# Reading a Binding Site Through Mutants: A Nanobody Against an AB Hydrolase-1 Domain Protein

Our target is the AB hydrolase-1 domain-containing protein from Candidatus Roizmanbacteria, and its site poses a mixed chemical problem. One part is greasy: a strand and its flanking loops, lined with hydrophobic residues. Beside it runs a helical face where hydrophobic side chains alternate with acidic ones, and a lysine sits among them. A binder has to bury oil in one place and match charge in the other.

The binder is a nanobody, which meets this surface with its second and third binding loops, CDR2 and CDR3. Every structure and every outcome here is computed from models; none has been tested at the bench.

Target sequence: MDIKFKEVNGVKIAYKDVGNGQPLFCLPPYPSSSTAFVPCIKYSIRRKAKIRFIALDLPGFGGYSSLPKDNFTLEEFIKTIEDFILSFKF

Starting nanobody: EVQLLESGGGLVQAGDSLRLSCAASGRTSSIYAMGWFRQAPGKEREFVAAIFWRTGRAYYADSVKGRFTISRDNAKNTVYLQMNSLKPEDTAIYYCAALVNPMVFSIWLEASYDYWGQGTQVTVSS

Modelled complex:
Amino acid sequence: MDIKFKEVNGVKIAYKDVGNGQPLFCLPPYPSSSTAFVPCIKYSIRRKAKIRFIALDLPGFGGYSSLPKDNFTLEEFIKTIEDFILSFKF
Amino acid sequence: EVQLLESGGGLVQAGDSLRLSCAASGRTSSIYAMGWFRQAPGKEREFVAAIFWRTGRAYYADSVKGRFTISRDNAKNTVYLQMNSLKPEDTAIYYCAALVNPMVFSIWLEASYDYWGQGTQVTVSS
């Protein structure tokens, strides 16, 4: 699956955007990455489900999402995830 | 488990304001987001507004943006919907909903919400 990038609040977020239809966000549980959703996404696409999966790597996780600074707070972390979600237009 | 109770509905004139409340009880610490949805007669339930519980960040349907404001009071476990410049098209049953499982979801999609209130009627006459 192709990895895409979007900058949110100075944070480069890596994500997968796969499928067509109803958009769903996939937040991997700490400390995993968006790769955790790949089997589910592949199954859904094989079944021709009308679902668009947007699976992100949390800031500083998954090897591709950046951290802008060493002292990134929990509050900044949560806000960045929310801003990423809100950056999409449907 | 989360229980939701809406209040504040009623009959108003076009151009009026109305404030809805939704009190949450039970396992409220698990709430990730709260949403308002509405269902007009003969129509499907539609998204109105959502608020992220921890941060207070809000998102609105285009049809209500600029007129409606969602807010929360975490100390009271209550979410509000301030509805200004009401139109007859806003007539609907308004539902409060709670999202507690944020692993696979959309904040504007009713299927993502785990708990629902009973609804409160808002009627806007011309």

Residues are numbered sequentially along each chain, not by an antibody scheme.

In the starting model, CDR2 covers the acidic helices. Binder F52 lies against target E82, I85 and L86, R54 forms a salt bridge with E75, T55 hydrogen-bonds to E82, and R57 pairs with D83 despite having K79 nearby. CDR3 covers the greasy strand. The backbones of M103 and F105 hydrogen-bond to those of target L27 and F25, while V104 sits against L24 and C26. This design is our first reference, and each mutant is compared with the reference of its moment.

## R54Y + F105Y

The first mutant changes R54 in CDR2 to tyrosine and F105 in CDR3 to tyrosine. It is a much poorer predicted binder, so the reference stays.

In the reference, R54 holds target E75 through a salt bridge and rests on I78. Y54 has no lasting contact with the target. Y105, by contrast, keeps everything F105 had: the backbone hydrogen bond to F25 and the contacts with L27 and I85. Binder F52 also loses its contact with I85. The missing charge pair at E75 is a plausible main cost, though the added hydroxyl at 105 can't be cleared.

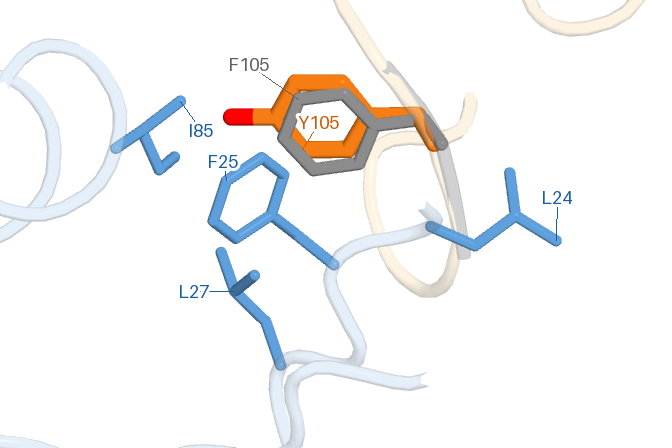
Close-up of F105Y, with the old side chain in gray, the new one in orange and target residues L24, F25, L27 and I85 in blue. In every panel, a dashed line is a polar contact in that particular model; the text goes by what most predictions agree on, which may be fewer bonds.

## R57W + V104I

Next, R57 in CDR2 becomes tryptophan and V104 in CDR3 becomes isoleucine. The pair is predicted to be strongly deleterious, and the reference is unchanged.

R57 pairs with target D83 and lies along L86. V104 sits in the greasy patch made by L24 and C26. The mutant yields no reliable model of the complex, so we have no new contacts to read. Tryptophan can't replace arginine's positive charge, which probably leaves D83 unanswered. V104I is a modest change in size, but its share remains unknown.

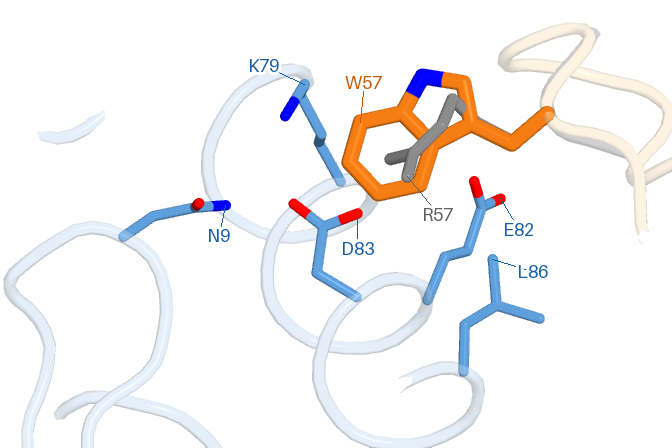
Close-up of R57W laid onto the earlier design's pose, with target residues K79, E82, D83 and L86 among those drawn.

## F105L + S106I

Now two neighbors in CDR3 change: F105 to leucine and S106 to isoleucine. This mutant is computed to be highly unfavorable, and we keep the reference.

F105 fills a space between target L27 and I85 while its backbone bonds to F25. The side chain of S106 hydrogen-bonds to the backbone of P23. Once both are changed, the model no longer places the binder dependably. Leucine is still hydrophobic but lacks the aromatic ring, and that may be part of the cost. The two changes can't be separated here.

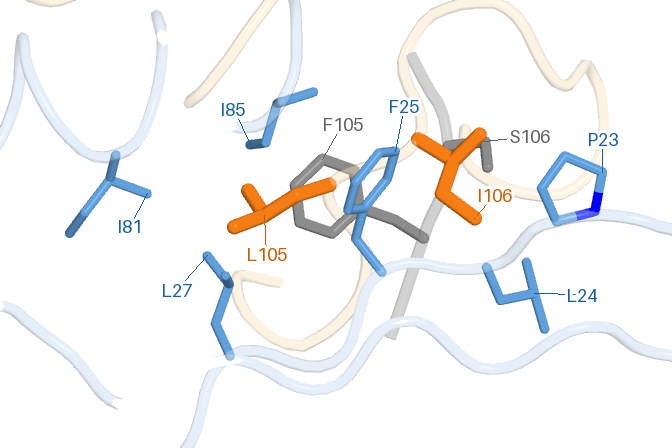
Close-up of F105L and S106I laid onto the earlier design's pose, with target residues P23, L24, F25, L27, I81 and I85.

## A58G + I107S

This mutant trims A58 in CDR2 to glycine and turns I107 in CDR3 into serine. It is a poorer predicted binder, by a plain margin rather than a huge one, and the reference holds.

Both original residues only graze target L86, and both replacements lose even that. S106 picks up a contact with L24, which evidently doesn't compensate. Swapping a greasy isoleucine for a polar serine next to a hydrophobic surface may be what hurts, but such slight contacts explain little.

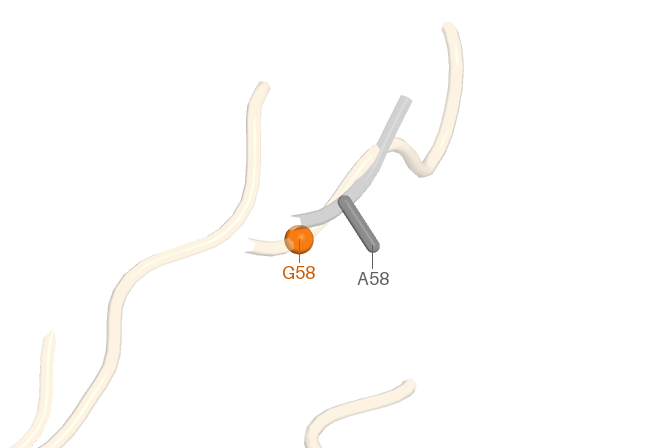
Close-up of A58G, where no target residue is close enough to be drawn.

## F52M + R54L

Back in CDR2, F52 becomes methionine and R54 becomes leucine. The mutant is predicted to destabilize the complex severely, so nothing carries forward.

F52 is the aromatic residue against E82, I85 and L86, and R54 is the partner of E75. With both replaced, no trustworthy binding arrangement emerges. Leucine could still touch I78, but it has no charge to offer E75. That fits what we saw with R54Y, although F52M may contribute as well.

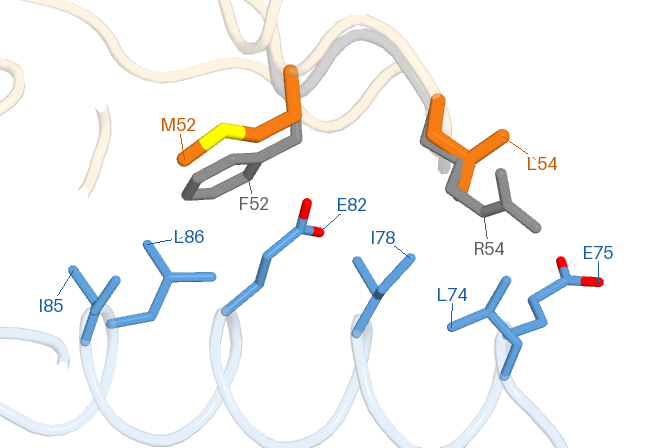
Close-up of F52M and R54L, with target residues L74, E75, I78, E82, I85 and L86.

## W108V + L109R

Here W108 in CDR3 shrinks to valine, and its neighbor L109 becomes arginine. This mutant is a better predicted binder, and it becomes the new reference.

On paper, contacts are lost. W108 touches target F25 and F90, while V108 keeps only F90. L109 rests on Q22, while R109 just brushes Q22 and L24. But the neighborhood shifts: binder Y59 and I107 now both reach F90. One reading is that the smaller valine leaves them room. The contribution of R109 isn't isolated.

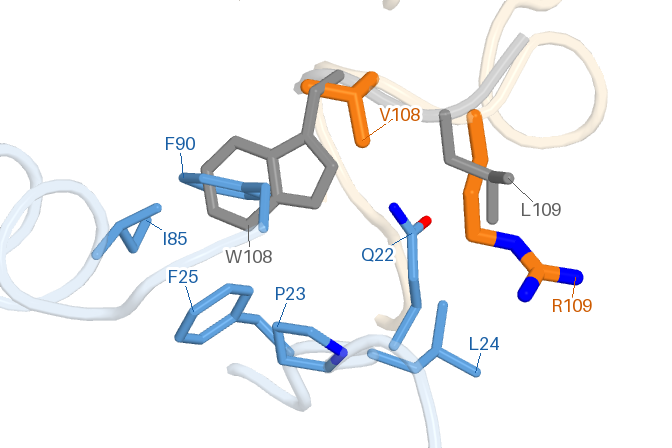
Close-up of W108V and L109R, with target residues Q22, P23, L24, F25, I85 and F90.

## F52K + M103I

On the new reference, F52 becomes lysine and M103, early in CDR3, becomes isoleucine. The combination is computed to be very unfavorable, and the reference stands.

F52 now leans on E82 and L86. M103 contacts P29 and F37, and its backbone bonds to L27. The mutant gives no dependable pose. Lysine might seem attractive near acidic E82, yet it puts a charge where an aromatic ring had covered greasy L86. That is a likely penalty, with M103I as a possible accomplice.

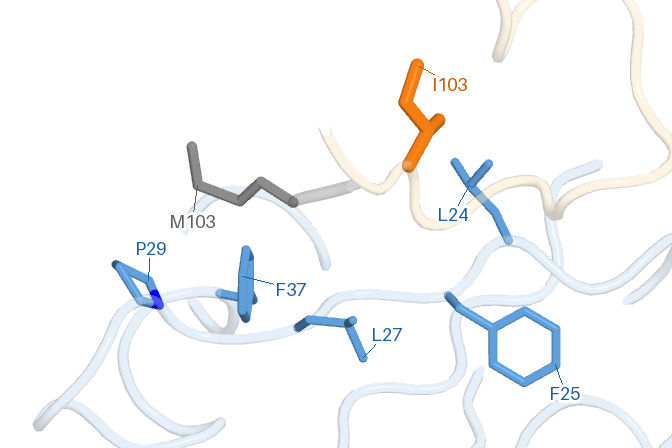
Close-up of M103I laid onto the earlier design's pose, with target residues L24, F25, L27, P29 and F37.

## F52N + S112W

F52 changes again, this time to asparagine, together with S112 to tryptophan late in CDR3. Predicted binding falls sharply, and the reference remains.

F52 has the same contacts as before, with E82 and L86, and S112 merely skims L24. Again the modeled complex doesn't settle. Asparagine is small and polar, so it can't supply the hydrophobic cover that phenylalanine gives L86. The bulky new tryptophan may also be hard to accommodate, and this mutant can't tell us which matters more.

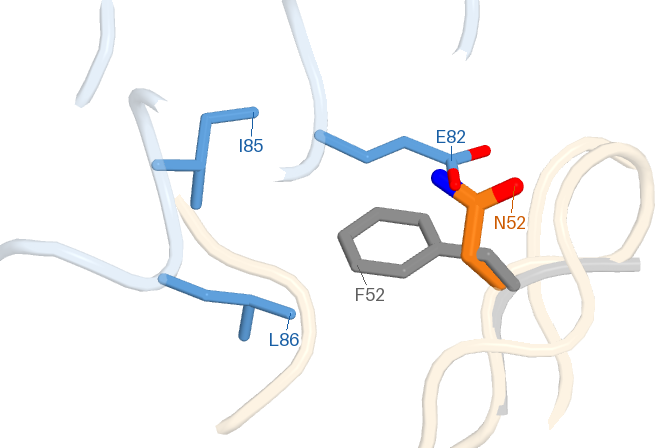
Close-up of F52N laid onto the earlier design's pose, with target residues E82, I85 and L86.

## P102F + V108W

In CDR3, P102 becomes phenylalanine and V108 goes back to tryptophan. The result is a poorer predicted binder, and the reference keeps its valine.

This one is instructive because W108 gains contacts, touching P23, F25 and F90 where V108 touched only F90. F102 skims L27 just as P102 did. Meanwhile, Y59 and I107 both lose F90. The bulky tryptophan seems to take the space its neighbors were using, which agrees with the W108V mutant. More contact by one residue isn't always more for the interface.

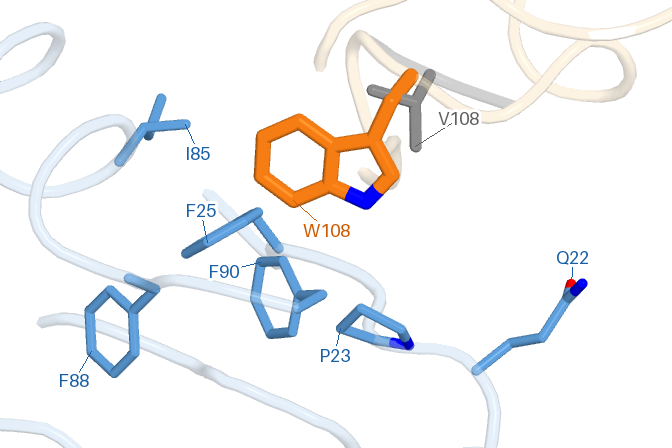
Close-up of V108W, with target residues Q22, P23, F25, I85, F88 and F90.

## S106T + S112E

Two CDR3 serines change: S106 to threonine and S112 to glutamate. The mutant is predicted to be strongly deleterious, and the reference is retained.

The contacts hardly account for it. S106 lightly touches P23, L24 and F90, and T106 loses only F90. Position 112 grazes L24 before and after. A negative charge beside a hydrophobic leucine could be costly, but that is a guess, and the size of the drop is mostly unexplained.

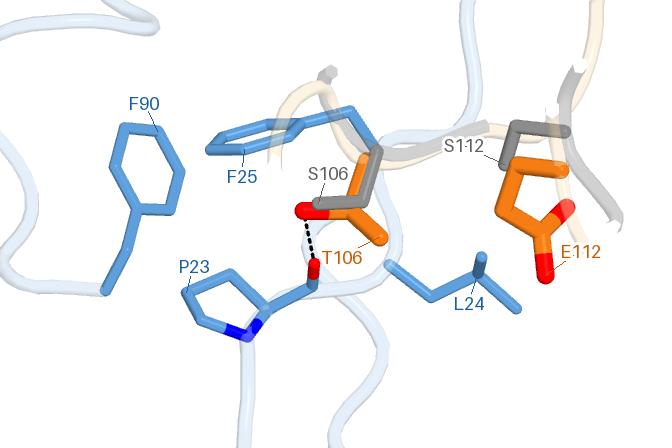
Close-up of S106T and S112E, with target residues P23, L24, F25 and F90.

## F52N + Y59V

Asparagine returns at 52, now paired with Y59V, also in CDR2. Once more the mutant is a far poorer predicted binder, and the reference doesn't move.

F52 covers E82 and L86, and Y59 covers L86 and F90. Both changes shrink side chains near L86, and no reliable pose results. F52N has now failed with two different partners, which strengthens the suspicion that losing the aromatic ring hurts. It still isn't proof, because F52N never appears alone.

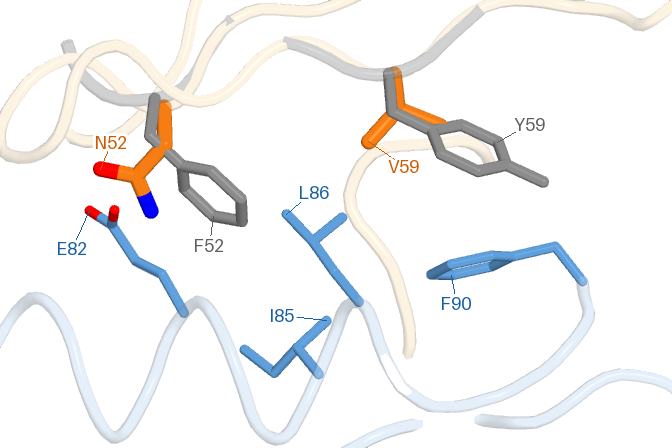
Close-up of F52N and Y59V laid onto the earlier design's pose, with target residues E82, I85, L86 and F90.

## V104M + S106Y

In CDR3, V104 lengthens to methionine and S106 grows into tyrosine. Together they are predicted to stabilize the complex, and this mutant becomes the reference.

V104 sits against L24, C26 and F37; M104 keeps all three and adds F53. S106 makes only light contact, whereas Y106 rests firmly on Q22, P23 and L24. V108 and R109 also gain contact with Q22. The larger side chains probably bury more of the greasy strand and its loop. We can't say which of the two contributes more.

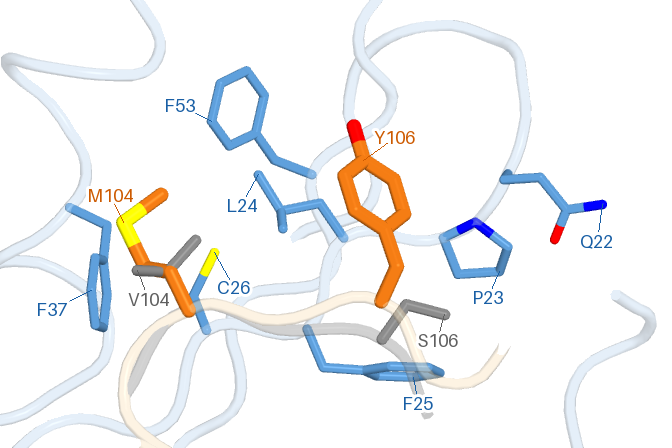
Close-up of V104M and S106Y, with target residues Q22, P23, L24, F25, C26, F37 and F53.

## F52Y + Y106R

This mutant makes F52 a tyrosine and turns the new Y106 into arginine. It is predicted to weaken binding greatly, so the reference stays.

F52 touches E82, I85 and L86, and Y106 covers Q22, P23 and L24. The altered complex has no dependable model. At 106, arginine trades an aromatic ring for a charge over a largely hydrophobic patch, a reasonable suspect. F52Y is the gentler change, since it keeps the ring, but its effect is not separated.

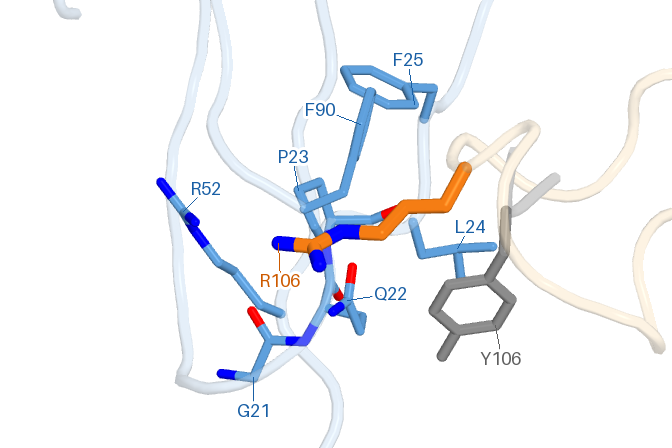
Close-up of Y106R laid onto the earlier design's pose, with target residues Q22, P23, L24 and F90 among those drawn.

## Y59L + P102F

Y59 in CDR2 becomes leucine, and P102 in CDR3 becomes phenylalanine for a second time. The mutant is predicted to be beneficial, and it takes over as the reference.

L59 keeps the contacts of Y59, with L86 and F90. F102 skims L27, as P102 did. The one listed gain is M103 touching P29. Leucine suits a hydrophobic spot like this, but the contacts don't really explain the improvement. P102F also appeared in the poorer mutant with V108W, so its effect may depend on its surroundings.

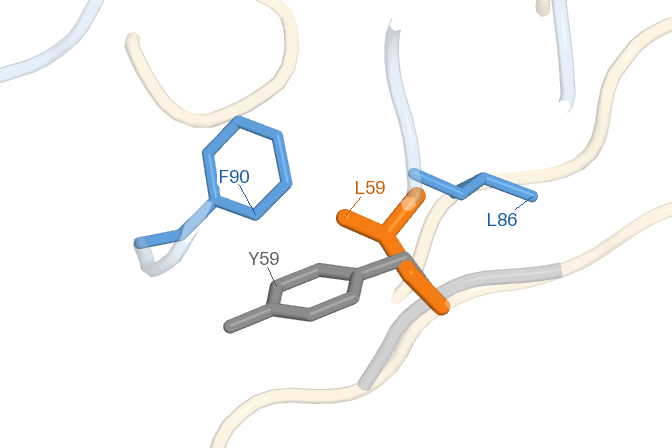
Close-up of Y59L, with target residues L86 and F90.

## I107M + E110A

I107 becomes methionine and E110 becomes alanine, both in CDR3. The mutant is predicted to be neutral, and the reference is kept.

I107 rests on F90; M107 keeps that contact and adds I85. E110 has no steady contact with the target, and neither does A110. One hydrophobic side chain has replaced another, which probably explains why so little changes.

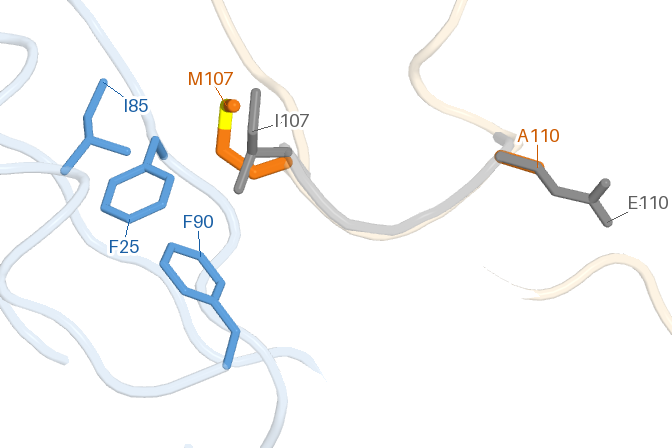
Close-up of I107M and E110A, with target residues F25, I85 and F90.

## I107M + A111L

The same I107M now comes with A111L, a little further along CDR3. This time the computed effect is severely unfavorable, and the reference survives.

I107 starts from its contact with F90, and A111 touches nothing on the target. The mutant has no reliable pose. Since I107M was tolerated in the previous mutant, suspicion falls on A111L, whose larger side chain may not fit its surroundings. The contacts themselves are silent on this.

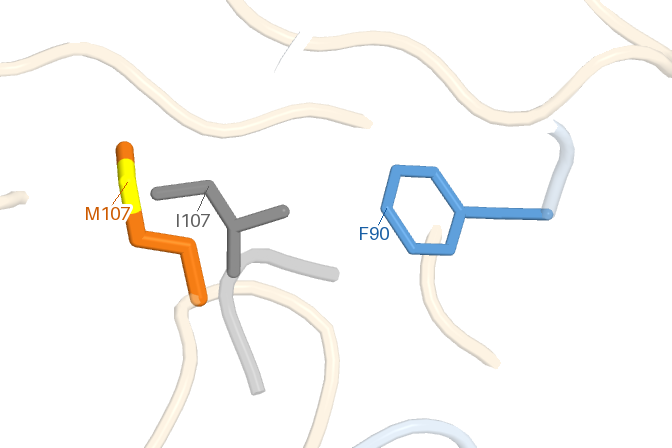
Close-up of I107M, with target residue F90.

## F102Y + Y106G

F102 gains a hydroxyl as tyrosine, and Y106 is cut back to glycine. The mutant is a poorer predicted binder, and the reference is unchanged.

Y102 makes firmer contact with L27 than F102 did. G106, however, only grazes P23, L24 and F25, where Y106 had rested on Q22, P23 and L24. M104 also loses F53. Removing the large aromatic side chain at 106 is the likeliest cost, and the gain at 102 doesn't offset it.

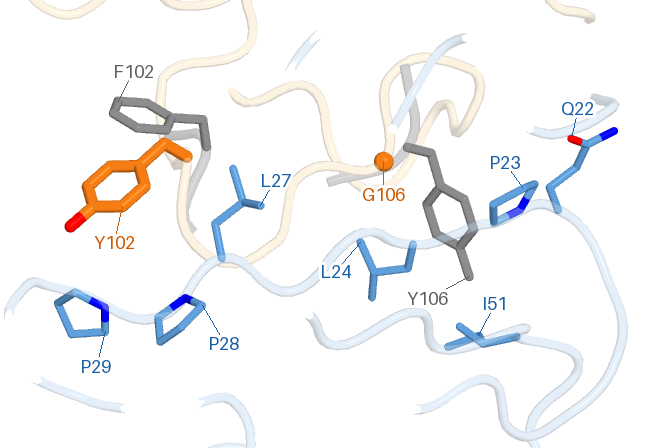
Close-up of Y106G and F102Y, with target residues Q22, P23, L24, L27, P28, P29 and I51.

## T55D + R57T

In CDR2, T55 becomes aspartate and R57 becomes threonine. The pair is predicted to destabilize the complex badly, and we stay with the reference.

T55 hydrogen-bonds to E82, and R57 forms the salt bridge with D83. The mutant's pose can't be trusted. Still, the charge logic is simple: one change adds a negative charge near acidic E82, and the other removes the positive charge facing D83. Both probably work against this helix.

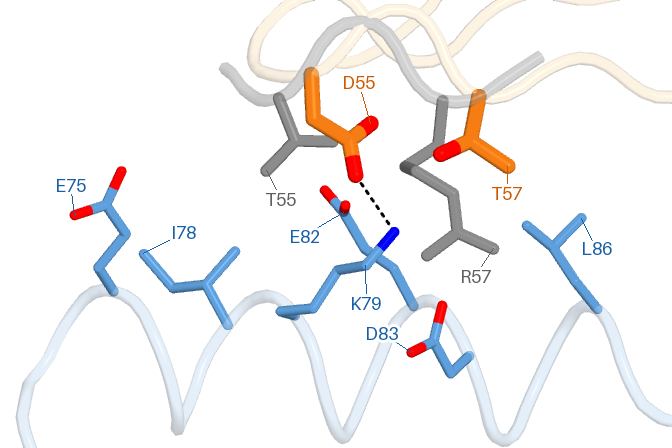
Close-up of R57T and T55D, with target residues E75, I78, K79, E82, D83 and L86.

## F105W + R109G

F105 becomes tryptophan, and R109 becomes glycine, both in CDR3. This mutant is a much poorer predicted binder, and the reference is not replaced.

F105 sits among F25, L27 and I85, with its backbone bonded to F25, and R109 rests on Q22. No dependable pose forms after the change. Tryptophan is aromatic but larger, perhaps too large for this space, while glycine has no side chain to cover Q22. Either could contribute.

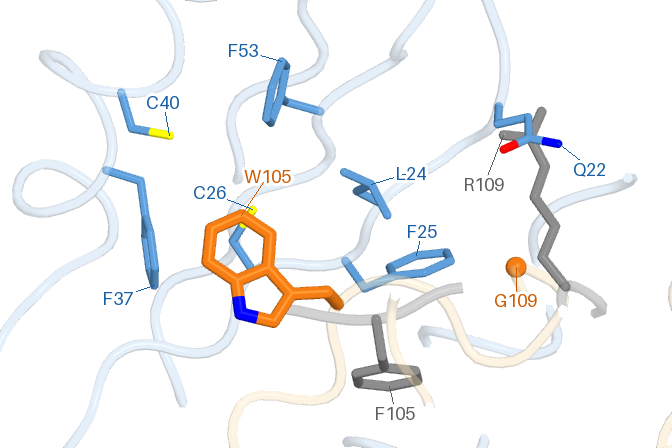
Close-up of F105W and R109G, with target residues Q22, L24, F25, C26, F37, C40 and F53.

## The design that remains

The last reference is the overall best. It carries Y59L, P102F, V104M, S106Y, W108V and L109R, and it is a far better predicted binder than the starting nanobody.

Final nanobody: EVQLLESGGGLVQAGDSLRLSCAASGRTSSIYAMGWFRQAPGKEREFVAAIFWRTGRALYADSVKGRFTISRDNAKNTVYLQMNSLKPEDTAIYYCAALVNFMMFYIVREASYDYWGQGTQVTVSS

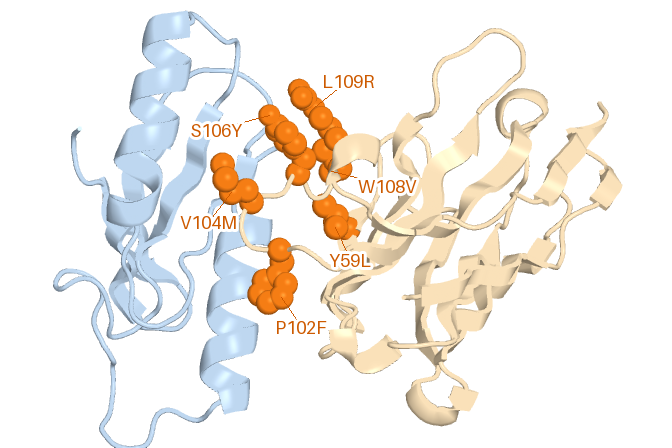
The whole final complex, with the target in pale blue, the binder in pale orange and the side chains that differ from the start as orange spheres.

## What this target wants from a binder

On the acidic helices, the predictions favor positive charge at binder positions 54 and 57, facing target E75 and D83. Every mutant that removes either arginine does much worse, though always alongside a second change. Threonine at 55 is best left alone, and new negative charge near E82 is best avoided.

Position 52 favors phenylalanine. Methionine, lysine, asparagine and tyrosine all appear in much poorer mutants, again never alone. Position 59 accepts leucine against L86 and F90, while valine was seen only in a failing pair.

On the greasy strand, phenylalanine at 105 looks hard to replace: tyrosine, leucine and tryptophan all come with large predicted losses, each with a partner. Methionine at 104 and tyrosine at 106 arrive together in a better mutant, so they share the credit. Cutting 106 back to glycine or charging it as arginine goes with poorer predictions.

Near F90, the predictions favor a modest valine at 108 over a bulky tryptophan, and a hydrophobic residue at 107. Arginine at 109 belongs to a winning pair, but its own value is unproven. Changes at 111 and 112 deserve caution, even though those residues touch the target little or not at all.

The broad lesson is to match the acids with positive charge, cover the strand with well-sized hydrophobic side chains, and judge a residue by what it does to its neighbors as well as by its own contacts.